# Fitting a nanobody to a hydrophobic patch with a charged rim

The site on this sterol carrier protein, from an uncultured archaeon, posed a mixed chemical problem. Its helices displayed leucine, methionine and aromatic side chains, with lysines, an aspartate and other polar groups close by. A binder had to cover the oily surface while accommodating neighbours that are costly to strip of water.

Target sequence: MKEVLDNLVEKVNKRIADDEKYKKKLNDVVKTVLVQFDQDKFYNFKLDKGQISPVSKGEVEADIRIQVPFETFNKIMNKETDALTAYFEKKLQIKASLMDKLLLQDLLK

Starting nanobody (VHH): QVQLVESGGGLVQAGGSLRLSCAASGFTISLYIIYWYRQAPGKEREWVAAILVRLDETEYADSVKGRFTISRDNAKNTVYLQMNSLKPEDTAVYYCYVYIGRDYWGQGTQVTVSA

Predicted starting complex, target first:
């Protein structure tokens, strides 16, 4: 579970680092993300100064809360489904503002 | 074919109103987030508004909050931007945008607000 998130974070950080304009746009954005896999597996990380922190285990207060079965998360990563489809089918739960949903879509391009 | 076609731009006096349309084809807008951006001469393209169409959730850039309203008509597969209390600073080419595995931009429509 953590390793899959670590790989995703590394991929997103590389994309941000390779685009200097984009990194600069994100410089003032500070968001904490909590990912809950299944019922009881919590991981967190933070977007701050155009960089995503290493993934930590544990539940924290967060601006963006995502709950998803790990099987569904892997399907999204393998492009067998997409996040919006899973969200509308209620397999993925997101507690976030629309602005933060836009941020997530943009980061995960 | 995914296509976005903007219309409704023009010349208007400060304080006036315009309604822009973004007609979509090749996809169903109700499954996506539709955005409005604008680009003034000599400036970078900037975000204006977005709608998560299925849930009718909307957000706006601070510079347009209270003056602009994004909406949709699912039957016409069209998103609108109602622009009220226009200012010369709103002068720009307005683009609609969607991400469907890649970026799709419309051709843009010119809005010019005279003093």
């Amino acid at each position: 579970m953590k390793e899959v998130l670590d790989n995703l974070v590394e991929k997103v950080n590389k994309r941000i680092a390779d685009d200097e304009k984009y990194k600069k746009k994100l410089n003032d954005v500070v968001k904490t993300v909590l990912v809950q896999f299944d019922q009881d597996k919590f991981y967190n990380f933070k977007l701050d100064k155009g960089q995503i922190s290493p993934v930590s285990k544990g539940e924290v207060e967060a601006d963006i809360r995502i709950q998803v079965p790990f099987e569904t998360f892997n399907k999204i990563m393998n492009k067998e489904t997409d996040a919006l489809t899973a969200y509308f089918e209620k397999k993925l739960q997101i507690k976030a503002s629309l602005m933060d949903k836009l941020l997530l879509q943009d980061l995960l391009k | 074919q995914v296509q976005l076609v903007e219309s409704g731009g023009g010349l208007v006096q400060a304080g006036g109103s315009l309604r822009l349309s973004c007609a979509a084809s090749g996809f169903t807008i109700s499954l996506y987030i539709i955005y409005w951006y604008r680009q003034a001469p000599g400036k970078e393209r900037e975000w204006v508004a977005a709608i998560l169409v299925r849930l009718d959730e909307t957000e706006y850039a601070d510079s347009v909050k209270g003056r602009f309203t994004i909406s949709r008509d699912n039957a016409k597969n069209t998103v609108y931007l109602q622009m009220n209390s226009l200012k010369p600073e709103d002068t720009a080419v307005y683009y609609c945008y969607v991400y469907i595995g890649r970026d799709y931009w419309g051709q843009g429509t010119q809005v010019t607000v005279s003093a």

All structures and binding outcomes here were computed, not measured. Residues are numbered sequentially along each chain, not by an antibody scheme.

In the starting model, the binder's Ile33, Tyr35 and Ala50 surrounded target Leu102. CDR2 covered the target's Tyr87, Phe88, Leu98 and Met99, while CDR3 met its Gln105 and Lys109. From the framework, Trp47 rested on target Met99 and Glu44 paired with target Lys21. Each trial mutated the baseline, meaning the best design up to that point.

## Trial 1: Y32R + L55E + I100Y

The prediction for Y32R + L55E + I100Y was enhanced binding. In CDR1, Tyr32 had only grazed target Leu84, whereas Arg32 formed a salt bridge with target Asp82 and a hydrogen bond to Thr85. In CDR2, Glu55 kept leucine's packing against target Tyr87 and Phe88, adding a hydrogen bond to Tyr87 and a salt bridge with Lys101. Binder Leu31 also settled against target Phe88, while CDR3 position 100 made no stable contact before or after.

Complementing the rim's charges probably helped, although no mutation was tested alone. All three entered the baseline.

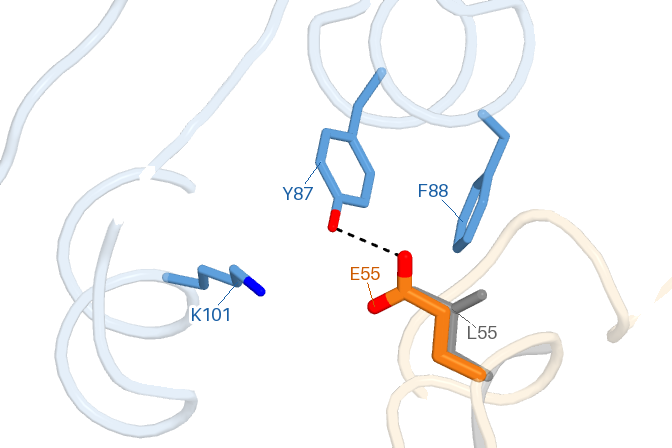
L55E beside target Tyr87, Phe88 and Lys101, with the old side chain gray, the new one orange and target residues blue. In every panel, a dashed line is a polar contact in that particular model; some don't hold up in repeat predictions, and the text doesn't count them.

## Trial 2: R32W + I33F + Y99D

Under R32W + I33F + Y99D, predicted affinity fell sharply. The binder gave up Arg32's polar bonds, Ile33's fit against target Leu84 and Leu102, and the Tyr99 ring that lay on target Lys109. The variant could not be placed reliably, so crowding by the new aromatic rings remained a conjecture. The baseline stood.

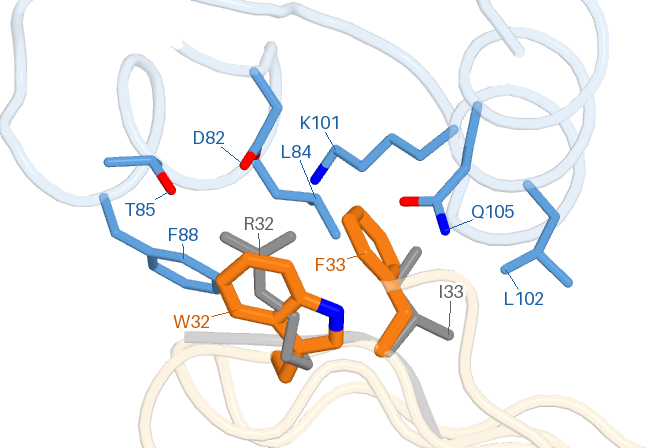
R32W + I33F laid onto the earlier design's pose, near target Asp82, Leu84, Phe88 and Leu102.

## Trial 3: R54Y + D103Q

According to the model, R54Y + D103Q decreased binding. In CDR2, Tyr54 still leaned on target Phe88 but lacked arginine's hydrogen bond to its backbone. In CDR3, neutral Gln103 hardly reached target Lys109, which Asp103 had held in a salt bridge. Binder Glu55 also stopped packing against target Tyr87. Either missing polar bond could have mattered, and neither mutation was kept.

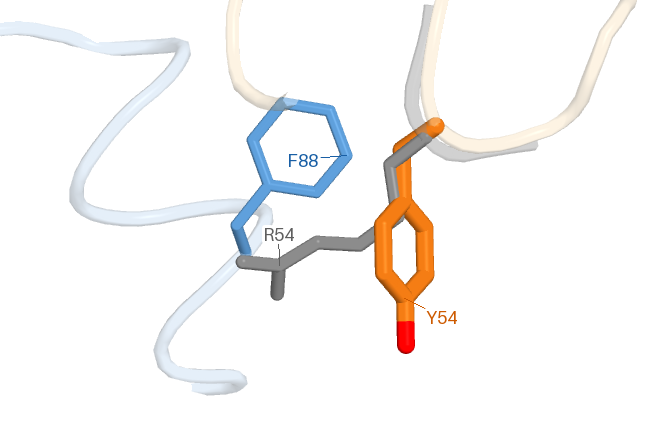
R54Y beside target Phe88.

## Trial 4: L31Y + R32L + E59N

The binder carrying L31Y + R32L + E59N was predicted to bind far less well than the baseline. Previously, its Leu31 had touched target Phe88, Arg32 had bonded to target Asp82 and Thr85, and Glu59 had lain across target Leu98 and Met99. Leucine could not reproduce arginine's bonds, but no trustworthy complex emerged to locate the cause. The variant was dropped.

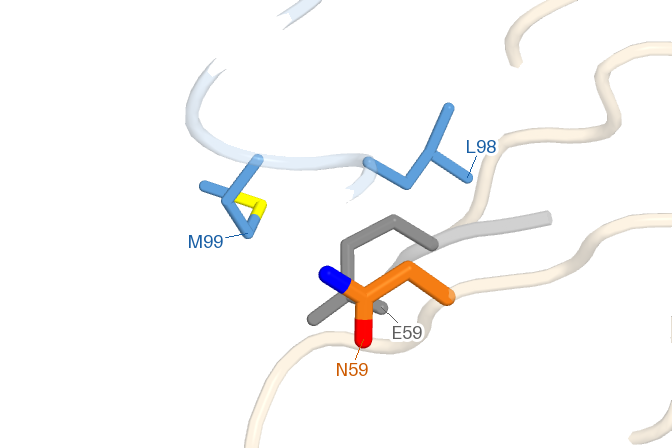
E59N beside target Leu98 and Met99.

## Trial 5: I34M + G101K

With I34M + G101K included, the binder was expected to outbind the baseline. Neither position 34 in CDR1 nor position 101 in CDR3 touched the target consistently, before or after, so contacts did not explain the gain. Methionine may have adjusted internal packing, or replacing glycine may have restrained the loop. Both mutations were carried forward.

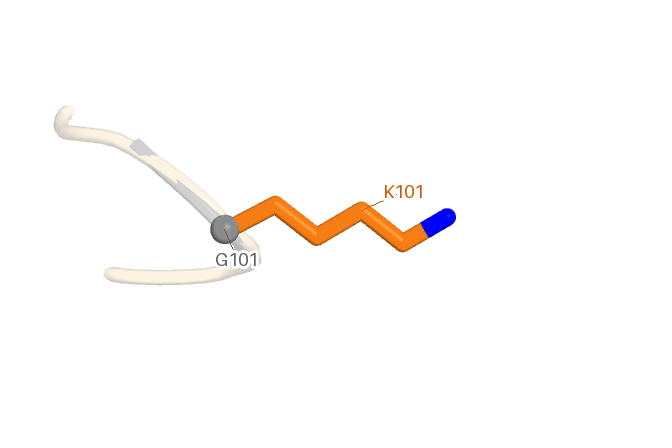
G101K on the binder, with no target residue close enough to be drawn.

## Trial 6: R32Y + R54I

For R32Y + R54I, the computed verdict was reduced binding. Binder Tyr32 rested on target Leu84 in place of arginine's bonds to Asp82 and Thr85. Binder Ile54 stayed against target Phe88 without the backbone hydrogen bond. The binder's Ile33 and Glu55 also lost their packing with target Leu84 and Phe88, respectively. Nonpolar contact apparently did not repay these losses, and the baseline remained.

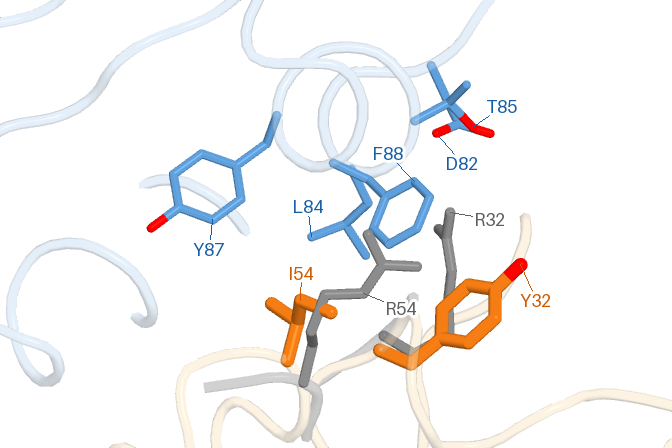
R32Y + R54I with target Asp82, Leu84, Thr85, Tyr87 and Phe88.

## Trial 7: I33Q + Y35M + E55V

Modelled affinity dropped steeply under I33Q + Y35M + E55V, and the set was discarded. Glutamine put a polar amide where binder Ile33 had met target Leu84 and Leu102. Methionine and valine lacked the oxygens through which binder Tyr35 and Glu55 had bonded to target Gln105 and Tyr87. Each was a plausible liability, but the binding geometry was too uncertain to tell.

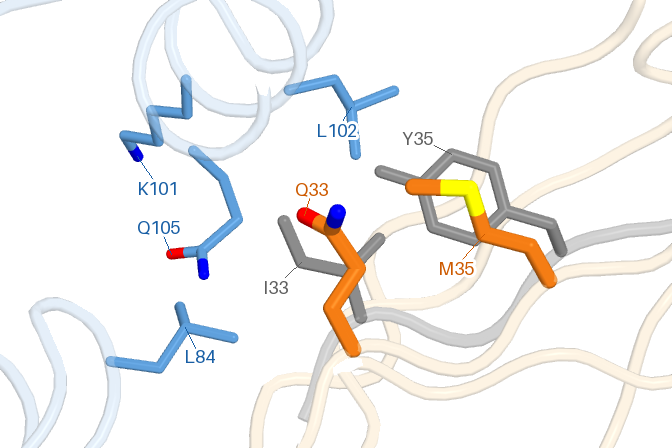
I33Q + Y35M with target Leu84, Lys101, Leu102 and Gln105.

## Trial 8: L31M + E59L + Y99T

The model indicated that L31M + E59L + Y99T weakened binding. Binder Met31 reached target Thr85 as well as Phe88, and Leu59 covered target Leu98 and Met99 as glutamate had. However, the shorter Thr99 in CDR3 kept target Gln105 while losing Lys109. Binder Trp47 also left target Met99, and binder Glu57 lost its salt bridge with target Lys101. These losses seemed to outweigh the added packing, and nothing was retained.

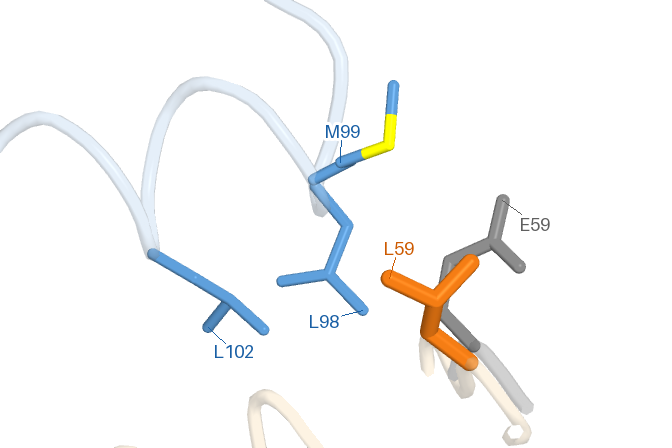
E59L beside target Leu98, Met99 and Leu102.

## Trial 9: E59G + D103K

Carrying E59G + D103K, the binder fell far short of the baseline in predicted binding. Its Gly59 had no side chain to span target Leu98 and Met99, and merely brushed Leu98. Its Lys103 replaced the salt bridge to target Lys109 with a like charge, which was probably repelled. Despite a new hydrogen bond from binder Glu57 to the backbone of target Leu98, the pair was set aside.

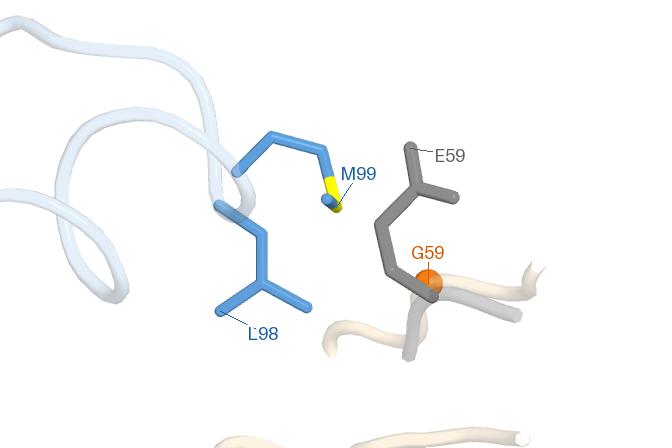
E59G beside target Leu98 and Met99.

## Trial 10: L31P + R54L

The calculation for L31P + R54L pointed to stronger binding. Binder Pro31 maintained contact with target Phe88, and neighbouring Ser30 joined it. Binder Leu54 surrendered arginine's backbone hydrogen bond but lay against both target Tyr87 and Phe88.

Other CDR2 contacts shifted too: Leu52 traded target Phe88 and Leu98 for Lys101, Glu55 left target Phe88, and Glu57 bonded to the backbone of target Leu98. Proline may have stiffened CDR1 while leucine suited the aromatic pair, but their effects were not separated. This became the baseline.

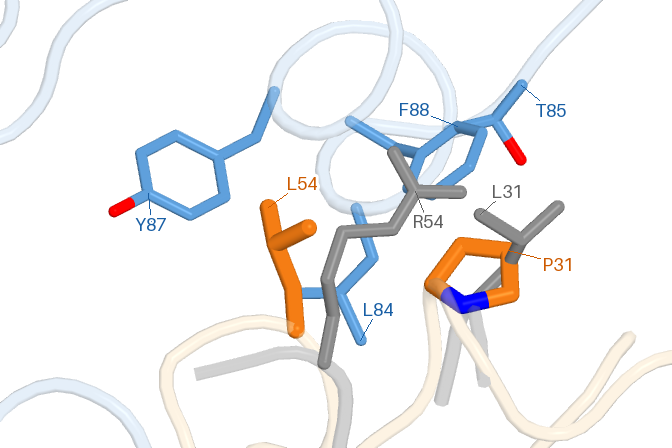
L31P + R54L with target Leu84, Thr85, Tyr87 and Phe88.

## Trial 11: P31G + R32G

Under P31G + R32G, computed affinity went far down. Both glycines only skimmed target Leu84, and the contacts these positions had made with Phe88, Asp82 and Thr85 vanished. Binder Ser30 and Ile33 lost target Phe88 and Leu84, respectively, while binder Leu52 switched from target Lys101 back to Leu98. Adjacent glycines probably loosened CDR1 as well, and neither was kept.

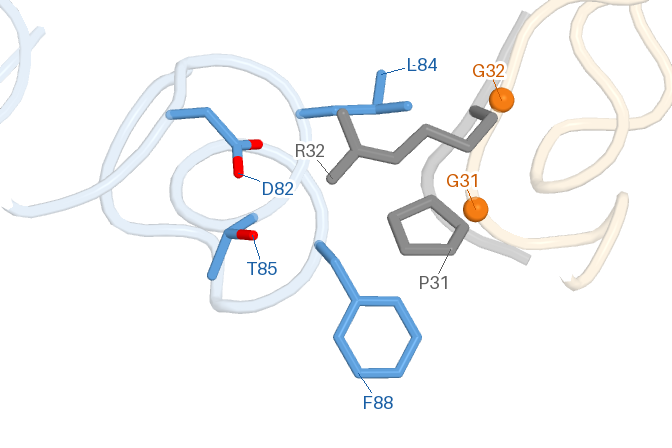
P31G + R32G with target Asp82, Leu84, Thr85 and Phe88.

## Trial 12: E57L + Y97R + D103N

According to the model, E57L + Y97R + D103N greatly decreased binding. Binder Glu57 had engaged target Leu98 and Lys101, while binder Tyr97 and Asp103 had both bonded to target Lys109. Removing two acids and adding a base opposite these lysines plausibly spoiled the charge match, though there was no dependable structure to confirm it. The baseline was unchanged.

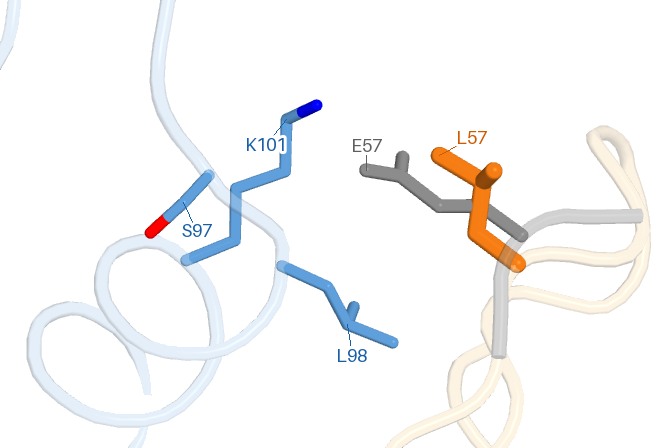
E57L beside target Ser97, Leu98 and Lys101.

## Trial 13: I33V + L52F

The I33V + L52F variant trailed the baseline by a wide margin in predicted binding and was dropped. Valine shortened the binder side chain touching target Leu84 and Leu102, while phenylalanine enlarged the one against target Lys101. No convincing arrangement was found for the complex. Since both positions stayed hydrophobic, shape appeared to matter at one or both.

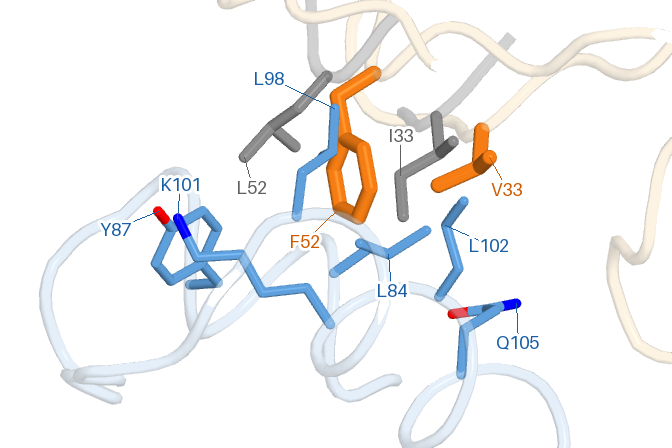
I33V + L52F with target Leu84, Tyr87, Leu98, Lys101, Leu102 and Gln105.

## Trial 14: S30A + R32L

With S30A + R32L, the binder was expected to bind much more weakly than the baseline. Its Ala30 lost serine's contact with target Phe88, and its Leu32 settled on target Leu84, unable to bond to Asp82 or Thr85. Binder Ile33 and Leu54 also lost target Leu84 and Tyr87, respectively. A hydrophobic side chain again seemed a poor substitute for arginine, and the baseline stood.

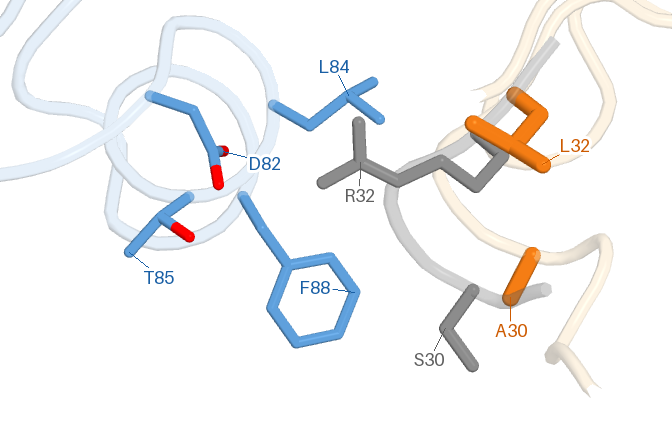
S30A + R32L with target Asp82, Leu84, Thr85 and Phe88.

## Trial 15: P31L + R32Y

The prediction for P31L + R32Y, which restored two starting residues, was greatly reduced binding. Binder Leu31 still met target Phe88, but Tyr32 exchanged the bonds to target Asp82 and Thr85 for contact with Leu84. The contacts that binder Ser30, Leu52 and Glu57 had gained in trial 10 disappeared too, suggesting that this stretch of CDR1 helped seat CDR2. Neither reversion was adopted.

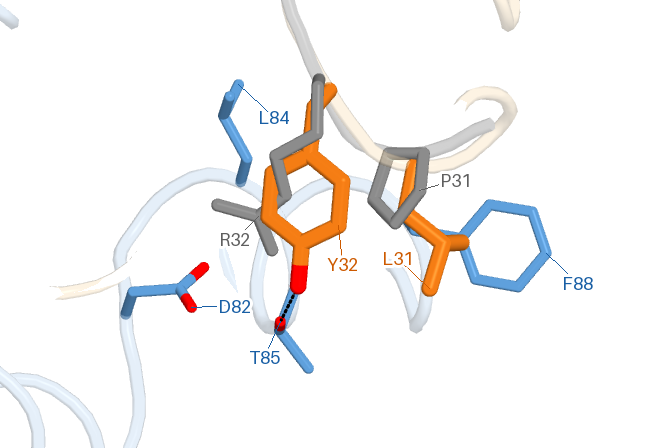
P31L + R32Y with target Asp82, Leu84, Thr85 and Phe88.

## Trial 16: Y35W + Y100S

Under Y35W + Y100S, predicted affinity declined steeply. Binder Trp35 still covered target Leu102 but lost tyrosine's hydrogen bond to Gln105. Binder Ser100 gave up a marginal contact with target Asp82, and Glu57 lost its bond to the backbone of target Leu98. The bulkier indole may have unsettled the fit, although the CDR3 mutation could also have contributed. Both were left behind.

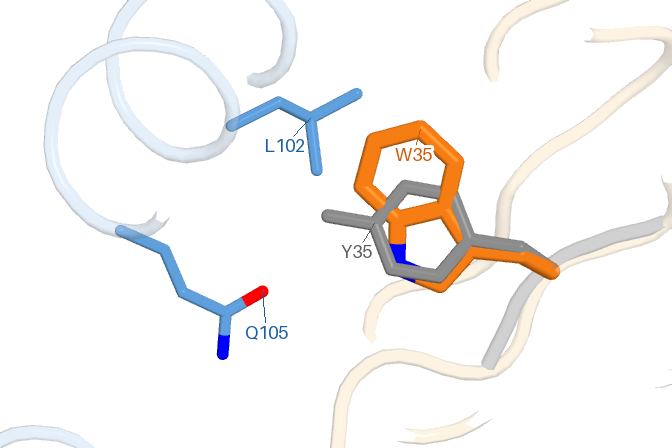
Y35W beside target Leu102 and Gln105.

## Trial 17: Y35M + E57F

In the model, Y35M + E57F decreased binding. Binder Met35 kept target Leu102 without bonding to Gln105. Binder Phe57 scarcely met target Leu98, forfeiting glutamate's packing and backbone bond there and its salt bridge with target Lys101. Binder Ile33 gained target Leu98, while binder Ala50 lost target Leu102. The missing polar bonds were a likely cost, and the baseline remained.

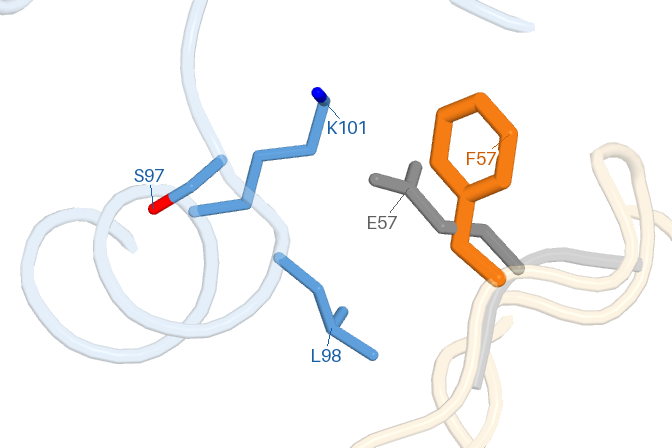
E57F beside target Ser97, Leu98 and Lys101.

## Trial 18: I33L + Y35H + Y97S

The binder carrying I33L + Y35H + Y97S greatly underperformed the baseline in computed binding. Its Leu33 retained target Leu84 and Leu102 and added Gln105. However, its His35 made only glancing contact with target Leu102 and Gln105, its Ser97 lost the hydrogen bond to target Lys109, and its Ser30 left target Phe88. The smaller replacements probably lacked the tyrosines' reach, and the set was discarded.

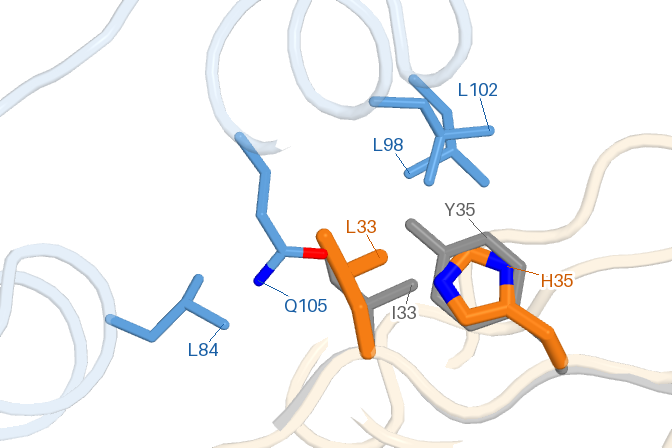
I33L + Y35H with target Leu84, Leu98, Leu102 and Gln105.

## Trial 19: I33Q + D103I

With I33Q + D103I included, expected binding lay far below the baseline, which was retained. Binder position 33 became polar where it had faced target Leu84 and Leu102, and position 103 became hydrophobic where it had paired with target Lys109. This double mismatch was an inference from chemistry, since the model could not position the variant with confidence.

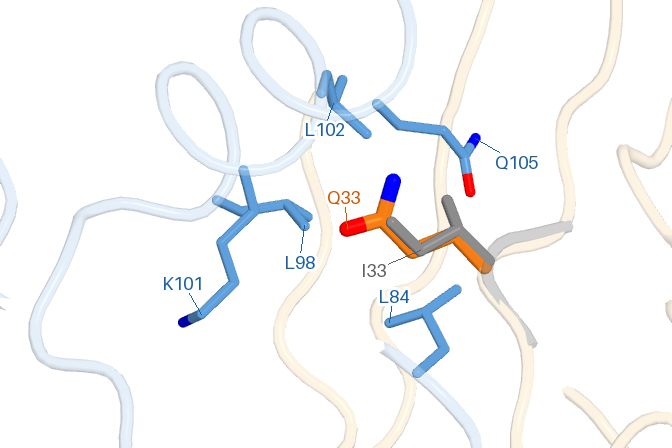
I33Q laid onto the earlier design's pose, with target Leu84, Leu98, Lys101, Leu102 and Gln105.

## The resulting design: L31P + Y32R + I34M + R54L + L55E + I100Y + G101K

The best design came from trial 10 and included the mutations of trials 1 and 5. Its interface was confidently modelled, and its predicted binding was far better than the starting nanobody's.

Final sequence: QVQLVESGGGLVQAGGSLRLSCAASGFTISPRIMYWYRQAPGKEREWVAAILVLEDETEYADSVKGRFTISRDNAKNTVYLQMNSLKPEDTAVYYCYVYYKRDYWGQGTQVTVSA

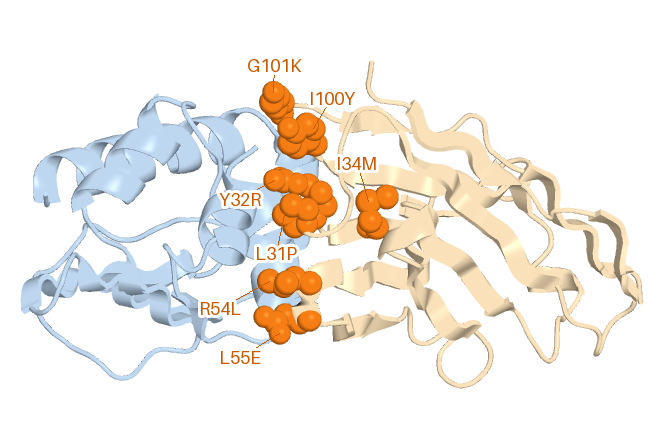
The whole final complex, with the target pale blue, the binder pale orange and side chains that differ from the start as orange spheres.

## What this target wants from a binder

The predictions favored a closely fitted hydrophobic centre: binder Ile33 against target Leu84 and Leu102, binder Tyr35 covering target Leu102 while bonding to Gln105, and binder Pro31 and Leu54 around target Phe88. The binder's Trp47 and Glu59 covered target Met99.

At the rim, they favored complementary polar partners. Binder Arg32 paired with target Asp82 and Thr85, and every variant replacing it fared worse. Binder Glu55 bonded to target Tyr87, Glu57 to target Lys101, and the CDR3 residues Tyr97, Tyr99 and Asp103 gathered around target Lys109.

Because mutations came in groups, these individual preferences remained inferences. Taken together, the predictions argued against removing the acids opposite the target's lysines, changing the shape or polarity of binder positions 33 and 35, shortening the contacting tyrosines, or trading a salt bridge for extra hydrophobic surface.